Side-chain recognition of a NUMOD4 domain-containing protein by a minibinder

The binder covers a surface of strands and loops on a NUMOD4 domain-containing protein from Eubacteriales. Lysines and an arginine give this surface a positive character, and among them lie aromatic rings, an asparagine and a cysteine. The binder, 68 residues long, meets it mainly with its first and third helices. All structures and binding effects described here are computed, not measured.

Target sequence: MEIWKDIEGYEGDYQVSNLGRVKSYKFKKEEGAILKPHKSKREYFVVYLNKKCKRKTCKIHRLVAKAFIPNPSNKELVNHIDGDKLNNKVSNLEWNTHGENIRHALEHGLIKHPKGSKNKLSKEVICITTNQVFGGIREAERITGIDGSGITKCCKGIWKHSGVINGKKAIWMYYEDYKSMWMHD

Starting binder sequence: MSLDEFQYRVSQMKDAEEMFRLAERFIAYLRSEGRYDEARMAREGAADILELSGLPGAERFAARLRRQ

Predicted starting complex, target first:
Amino acid sequence: MEIWKDIEGYEGDYQVSNLGRVKSYKFKKEEGAILKPHKSKREYFVVYLNKKCKRKTCKIHRLVAKAFIPNPSNKELVNHIDGDKLNNKVSNLEWNTHGENIRHALEHGLIKHPKGSKNKLSKEVICITTNQVFGGIREAERITGIDGSGITKCCKGIWKHSGVINGKKAIWMYYEDYKSMWMHD
Amino acid sequence: MSLDEFQYRVSQMKDAEEMFRLAERFIAYLRSEGRYDEARMAREGAADILELSGLPGAERFAARLRRQ
Repeated sequence: MEIWKDIEGYEGDYQVSNLGRVKSYKFKKEEGAILKPHKSKREYFVVYLNKKCKRKTCKIHRLVAKAFIPNPSNKELVNHIDGDKLNNKVSNLEWNTHGENIRHALEHGLIKHPKGSKNKLSKEVICITTNQVFGGIREAERITGIDGSGITKCCKGIWKHSGVINGKKAIWMYYEDYKSMWMHD
Repeated sequence: MSLDEFQYRVSQMKDAEEMFRLAERFIAYLRSEGRYDEARMAREGAADILELSGLPGAERFAARLRRQ
């Protein structure tokens, strides 16, 4: 299923999908127009986004990662997992540092649990609006101040949103559900 | 035709000379209407699209646009 999100700084004008497509609403207001990507000299797909009297060249893989993939460590690079720089599906992208192998080693080390880890029943939740992931609804409530019962209703599909963060309505999902939305490209 | 629609159309074209001629006509139209910022953006945008297109003659046509 193709999922569309606003491009930061271009809300209402452009959206990016989990499949690596970019849509403009600047002349086809209702349905939008899918922009044709161009290949940069370094072999990345790019699009040109217009805002007032300025045009910006944007790398599609970065637009996809910024919209869909949480980046709590503020990593600076987006890597193509299969090595194909033209494959911008979110499932093929990851945030990396210049030493990207270091993150993979740390993740494997962090996966090991101390004894008793099977007693953890909390499901991770994401605020889609901010791309913030929390270890559970109680943690999300503690950090954001948004009522945990409202977050639960959003995760169960009962409510569309609950609370406001940075002036925007907060949209909540269980993180496993969120990840599964893009795994079916 | 808006600037965004122009950019979209140019990006879909497969002939560098046709892209150049469309850009020339649109730029001239914009200038005749006093819309000079849009004319500059149309010129620069079409030149960039041409340079990245890989089409025969595209770099020459892009250079011609930039000299205007």

Each mutant is made from, and compared with, the parent sequence, meaning the best design up to that point.

1. The model says S11->M greatly weakens the interface. The binder's S11, in helix 1, only grazes the target's K36 and H38, and with methionine there the binder has no reliable placement. A long nonpolar side chain may be too bulky beside these polar neighbours. Serine stays.

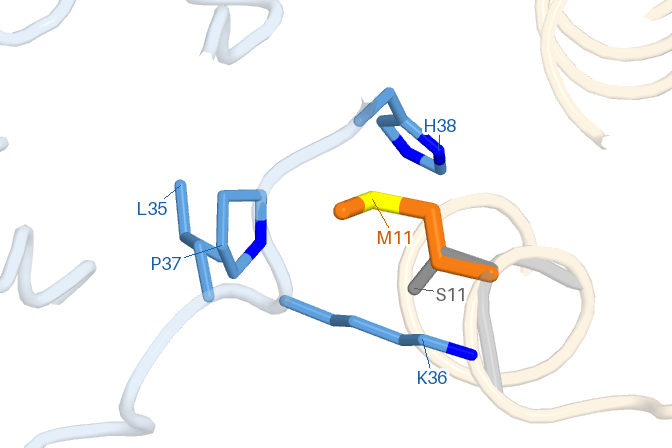
S11->M laid onto the parent's pose near target L35, K36, P37 and H38, with the old side chain gray, the new one orange and target residues blue. Dashes in these pictures mark polar contacts in a single prediction; the text counts only contacts that most of the models share.

2. Per the model, A42->L probably impairs recognition severely. The binder's A42, in helix 3, makes no lasting contact with the target, so no lost contact explains why the mutant fails to dock convincingly. Leucine may instead crowd the binder's own helices. The swap is dropped.

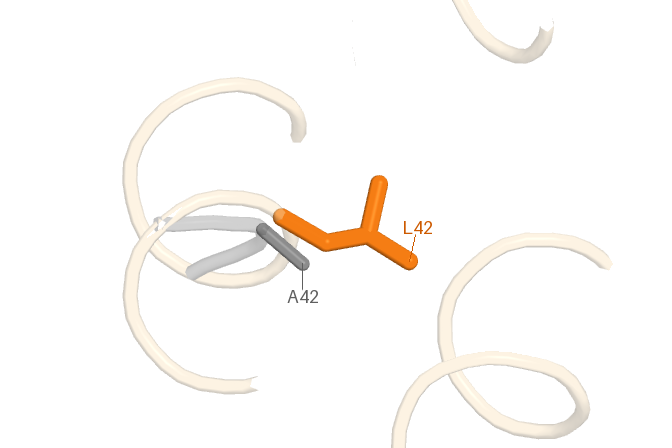
A42->L, with no target residue near enough to be drawn.

3. The K14->P/L52->R mutant shows reduced predicted binding. The binder's K14 lies in a loop without a steady target partner, while its L52, in helix 3, rests against target H38. The mutant's position on the target is uncertain. Arginine brings positive charge to an already basic surface, and proline restricts the loop's backbone, so either could be responsible. Neither is kept.

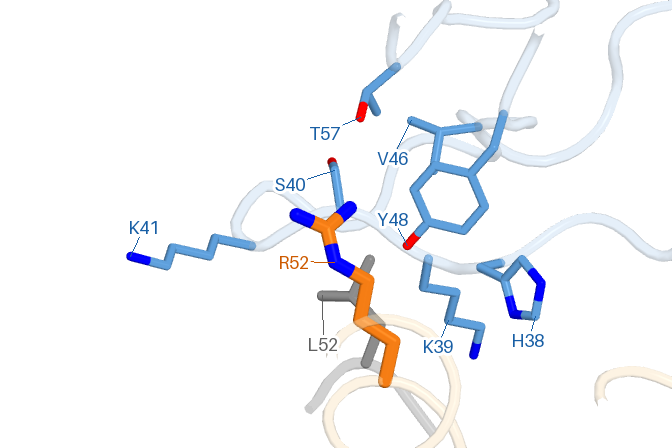
L52->R beside target H38, K39, S40, K41, V46, Y48 and T57.

4. With Q7->H, the binder's predicted affinity falls steeply. Its Q7, in helix 1, hydrogen-bonds to target N50, whereas the histidine mutant yields no dependable complex. Histidine can form hydrogen bonds too, but its rigid ring probably cannot put a donor or acceptor where the flexible glutamine does. The parent sequence stands.

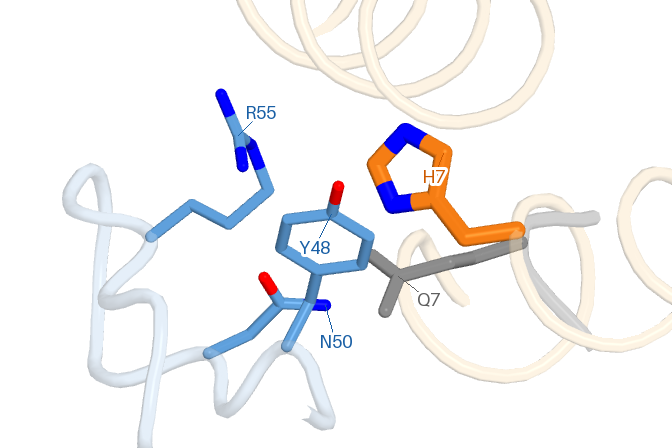
Q7->H laid onto the parent's pose, with target Y48, N50 and R55.

5. The Q7->A/S11->D mutant's computed affinity decreases sharply. Both swaps lie in helix 1, and together they leave the binding arrangement unresolved. Alanine cannot make the side-chain hydrogen bond to target N50, while aspartate puts a charge near target K36 and H38. The lost bond is a plausible cause, although this mutant alone cannot separate the two swaps. Both are discarded.

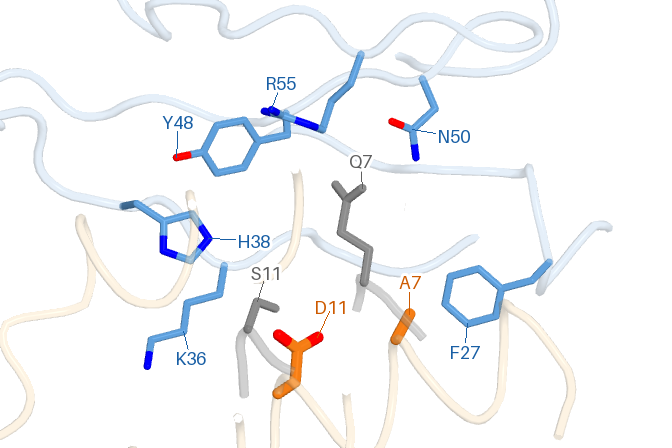
Q7->A/S11->D laid onto the parent's pose, with target F27, K36, H38, Y48, N50 and R55.

6. Mutant S11->D/R40->V, modelled against the target, gives about the same affinity. The binder's D11 lies against target K36, makes a backbone hydrogen bond with it, and also bonds to target H38. In helix 3, however, valine forfeits the bond from binder R40 to the backbone of target C53. Binder I49 also leaves target Y48, and binder K14 comes close to the like charge of target K36. Gains and losses may cancel. Since D11 is tolerated here, Q7->A becomes the likelier cause of the previous loss. The parent sequence is retained.

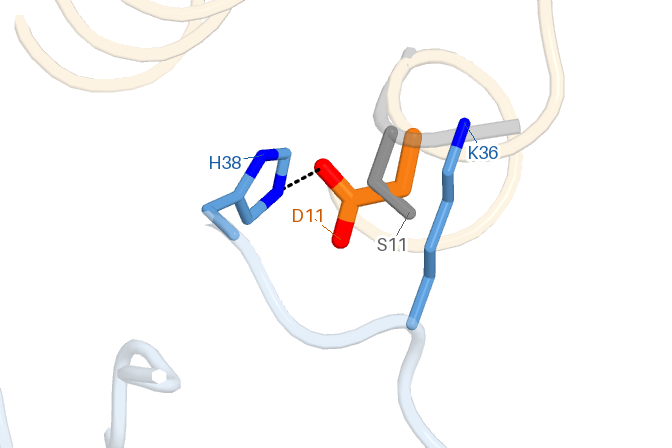
S11->D beside target K36 and H38.

7. The model says R40->D/E44->I weakens the interface drastically. In helix 3, the binder's R40 bonds to the backbone of target C53, and its E44 brushes target R55. The mutant has no trustworthy docked structure. Aspartate cannot replace arginine as a hydrogen-bond donor, and isoleucine removes a negative charge near R55. The previous mutant tolerates losing R40, which hints that the new aspartate or the missing glutamate matters more. Neither swap goes forward.

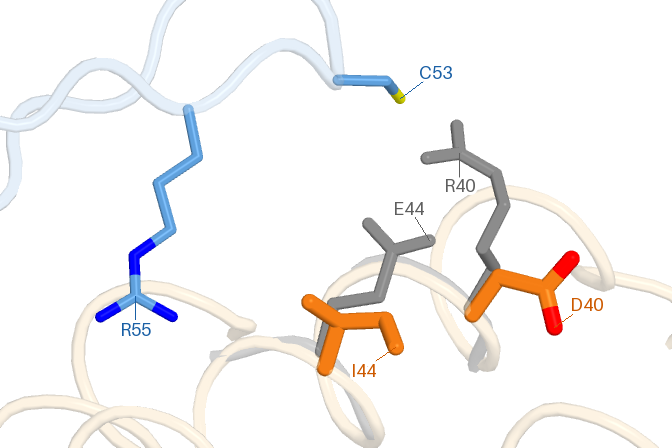
R40->D/E44->I beside target C53 and R55.

8. Per the model, Y8->M probably does great harm to recognition. The binder's Y8, in helix 1, lies against F27 and A33 in the target's loops, and with methionine no clear binding mode emerges. Both side chains can make nonpolar contacts, so this patch seems to need the broad, rigid face of a ring as well. Tyrosine remains.

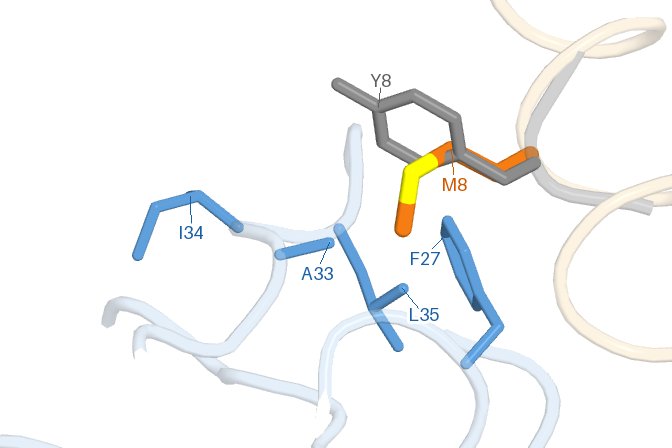
Y8->M laid onto the parent's pose, with target F27, A33, I34 and L35.

9. The M41->D mutant shows much poorer predicted binding. The binder's M41, in helix 3, nestles against target N50, C53 and K54, and the mutant cannot be placed with confidence. An acid might seem suited to this lysine-rich region, but aspartate is short and costly to strip of water, and it probably cannot supply methionine's packing. The swap is set aside.

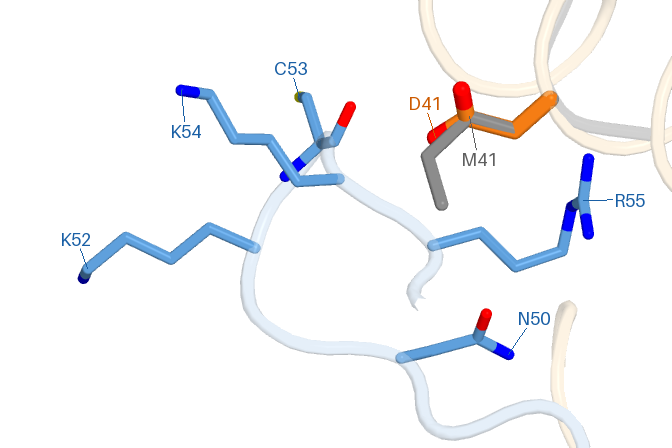
M41->D laid onto the parent's pose, with target N50, K52, C53, K54 and R55.

10. With Q7->M/G45->A, expected affinity falls a long way. Methionine is about as long as the binder's Q7 but lacks the amide that bonds to target N50. Alanine adds a methyl group in helix 3, where binder G45 just reaches target R55. No well-defined complex results, and lost bonding, crowding or both could account for it. The parent sequence is unchanged.

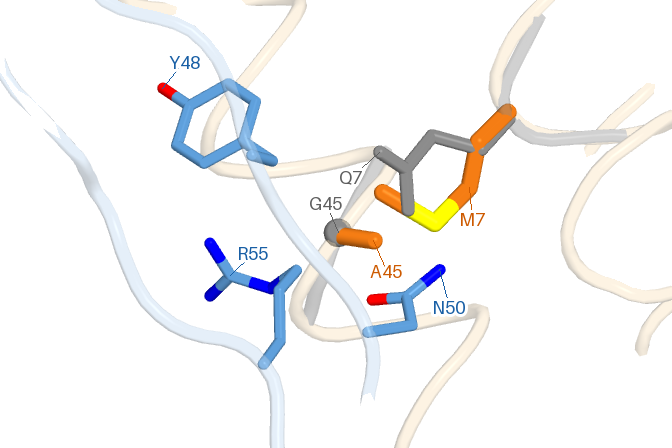
Q7->M/G45->A laid onto the parent's pose, with target Y48, N50 and R55.

11. The Q7->E mutant's predicted affinity increases. Glutamate has nearly the shape of glutamine and preserves the hydrogen bond from helix 1 to target N50. The contacts alone therefore do not explain the gain, though a negative charge may be attracted to the basic surroundings, including target R55. This mutant becomes the parent sequence.

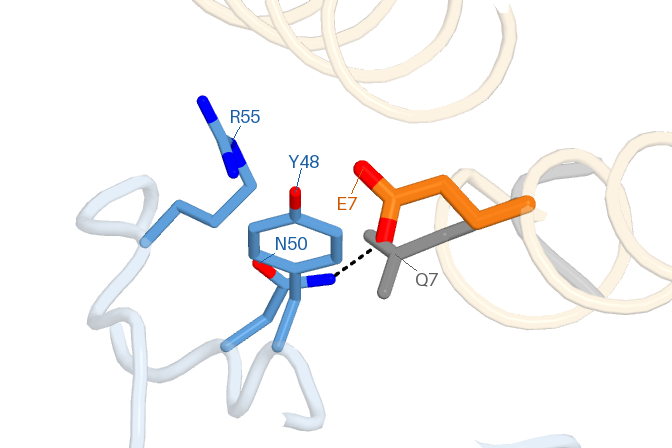
Q7->E beside target Y48, N50 and R55.

12. Mutant G45->D, modelled against the target, gives a large loss in affinity. The binder's G45 skims target R55, so aspartate might in principle form a salt bridge, yet the mutant finds no convincing fit. Helix 3 may pass too close to the target here to admit a side chain, a reading consistent with the earlier mutant containing G45->A. Glycine is kept.

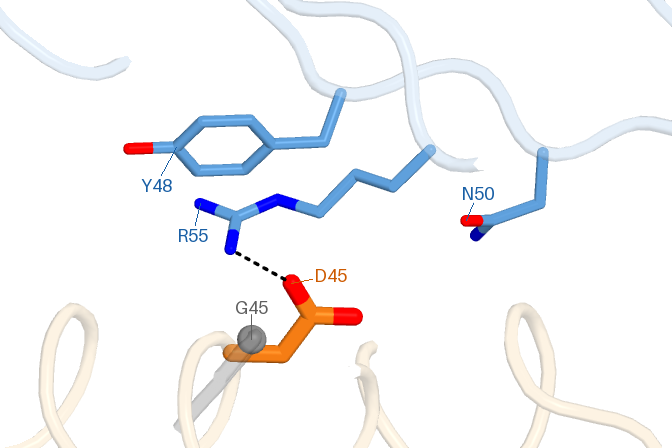
G45->D beside target Y48, N50 and R55.

13. The model says S2->N/E7->Q strengthens the interface. In the loop before helix 1, the binder's S2 makes only glancing contact with target F27, whereas N2 hydrogen-bonds to the backbone of target K26. The restored Q7 bonds to target N50 and now also to the backbone of target Y48. This mutant differs from the starting binder only at position 2, so its advantage over that design belongs to asparagine, which may secure the end of the helix. Whether E7 would do better alongside N2 is untested. Both swaps enter the parent sequence.

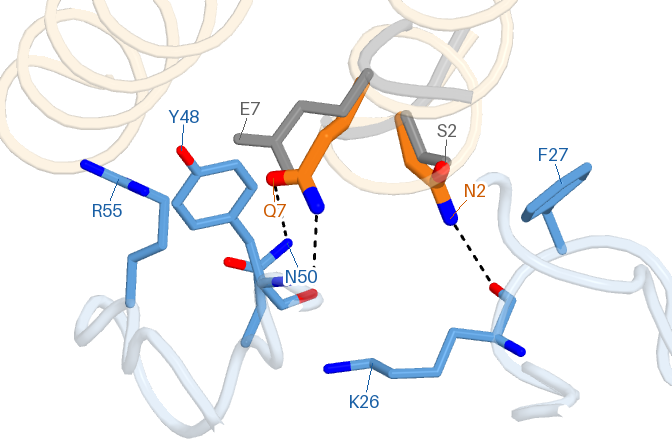
S2->N/E7->Q with target K26, F27, Y48, N50 and R55.

14. Per the model, M41->W probably impairs recognition by a wide margin. In the parent sequence, M41 touches target N50, C53, K54 and R55. Tryptophan keeps N50 and C53 and adds a hydrogen bond to the C53 backbone, but gives up K54 and R55. Along helix 3, binder D37 and R40 lose their hold on target C53, and binder D48 leaves target Y48, which binder L52 now meets. The bulky ring appears to unseat its neighbours, at a cost that its new bond does not repay. Methionine stays.

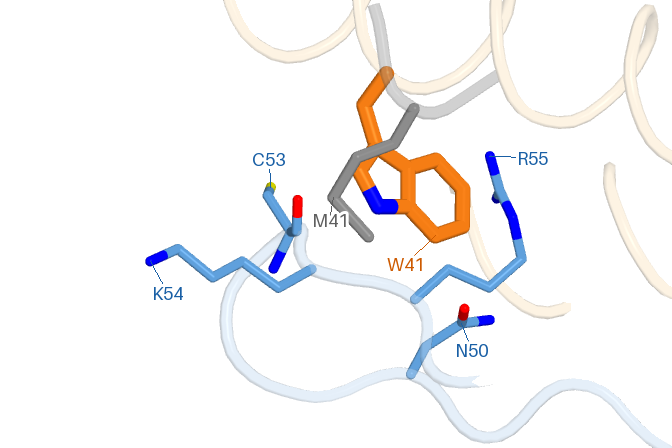
M41->W beside target N50, C53, K54 and R55.

15. The Q12->N mutant shows improved predicted binding. The swap shortens an amide side chain in helix 1, and both versions make only faint contact with target K36. The differences arise elsewhere: binder S11 gains a hydrogen bond to target H38, and binder L52 settles against target S40. The benefit thus seems indirect, perhaps through a small shift in how the helices sit. The swap is carried forward.

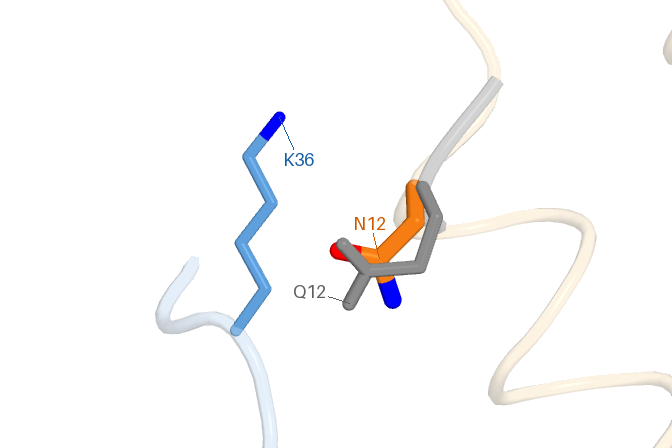
Q12->N beside target K36.

The best design overall is this last mutant, which differs from the start by S2->N/Q12->N. It is predicted to bind far better than the starting binder, and its interface is modelled with confidence.

Final binder sequence: MNLDEFQYRVSNMKDAEEMFRLAERFIAYLRSEGRYDEARMAREGAADILELSGLPGAERFAARLRRQ

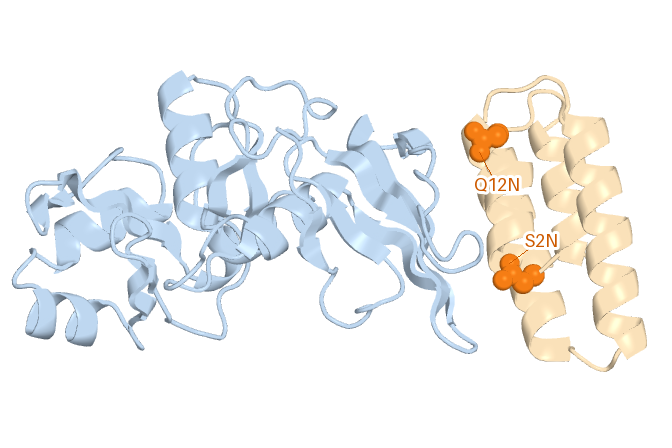
The whole final complex, with the target pale blue, the binder pale orange and the side chains that differ from the start as orange spheres.

On helix 1, the predictions favor well-placed polar groups around an aromatic anchor. Binder Y8 covers target F27 and A33, and position 7 calls for glutamine or glutamate to bond to target N50. Asparagine is preferred at position 12 and at position 2, where it reaches the backbone of target K26, while a small polar residue at 11 suits target H38. Binder D4 bonds to target Y14 and N50 and forms a salt bridge with K26, and binder E5 rests on target F27, although neither position is varied here.

On helix 3, the predictions favor flexible, nonpolar methionine at 41, with alanine at 42 and glycine at 45. Binder L52 covers target H38 and S40, and binder R40 bonds to the backbone of target C53, but both are changed only in double mutants, and R40 is replaceable in one. The untested D37, D48 and I49 complete the binder's face, with D48 forming a salt bridge to target R55. The swaps to avoid are those that add bulk at 11, 41, 42 or 45, remove the ring at 8, or give up the glutamine-like shape and polar tip at 7. Basic as this target surface is, an added acid is predicted to help only where its shape already fits.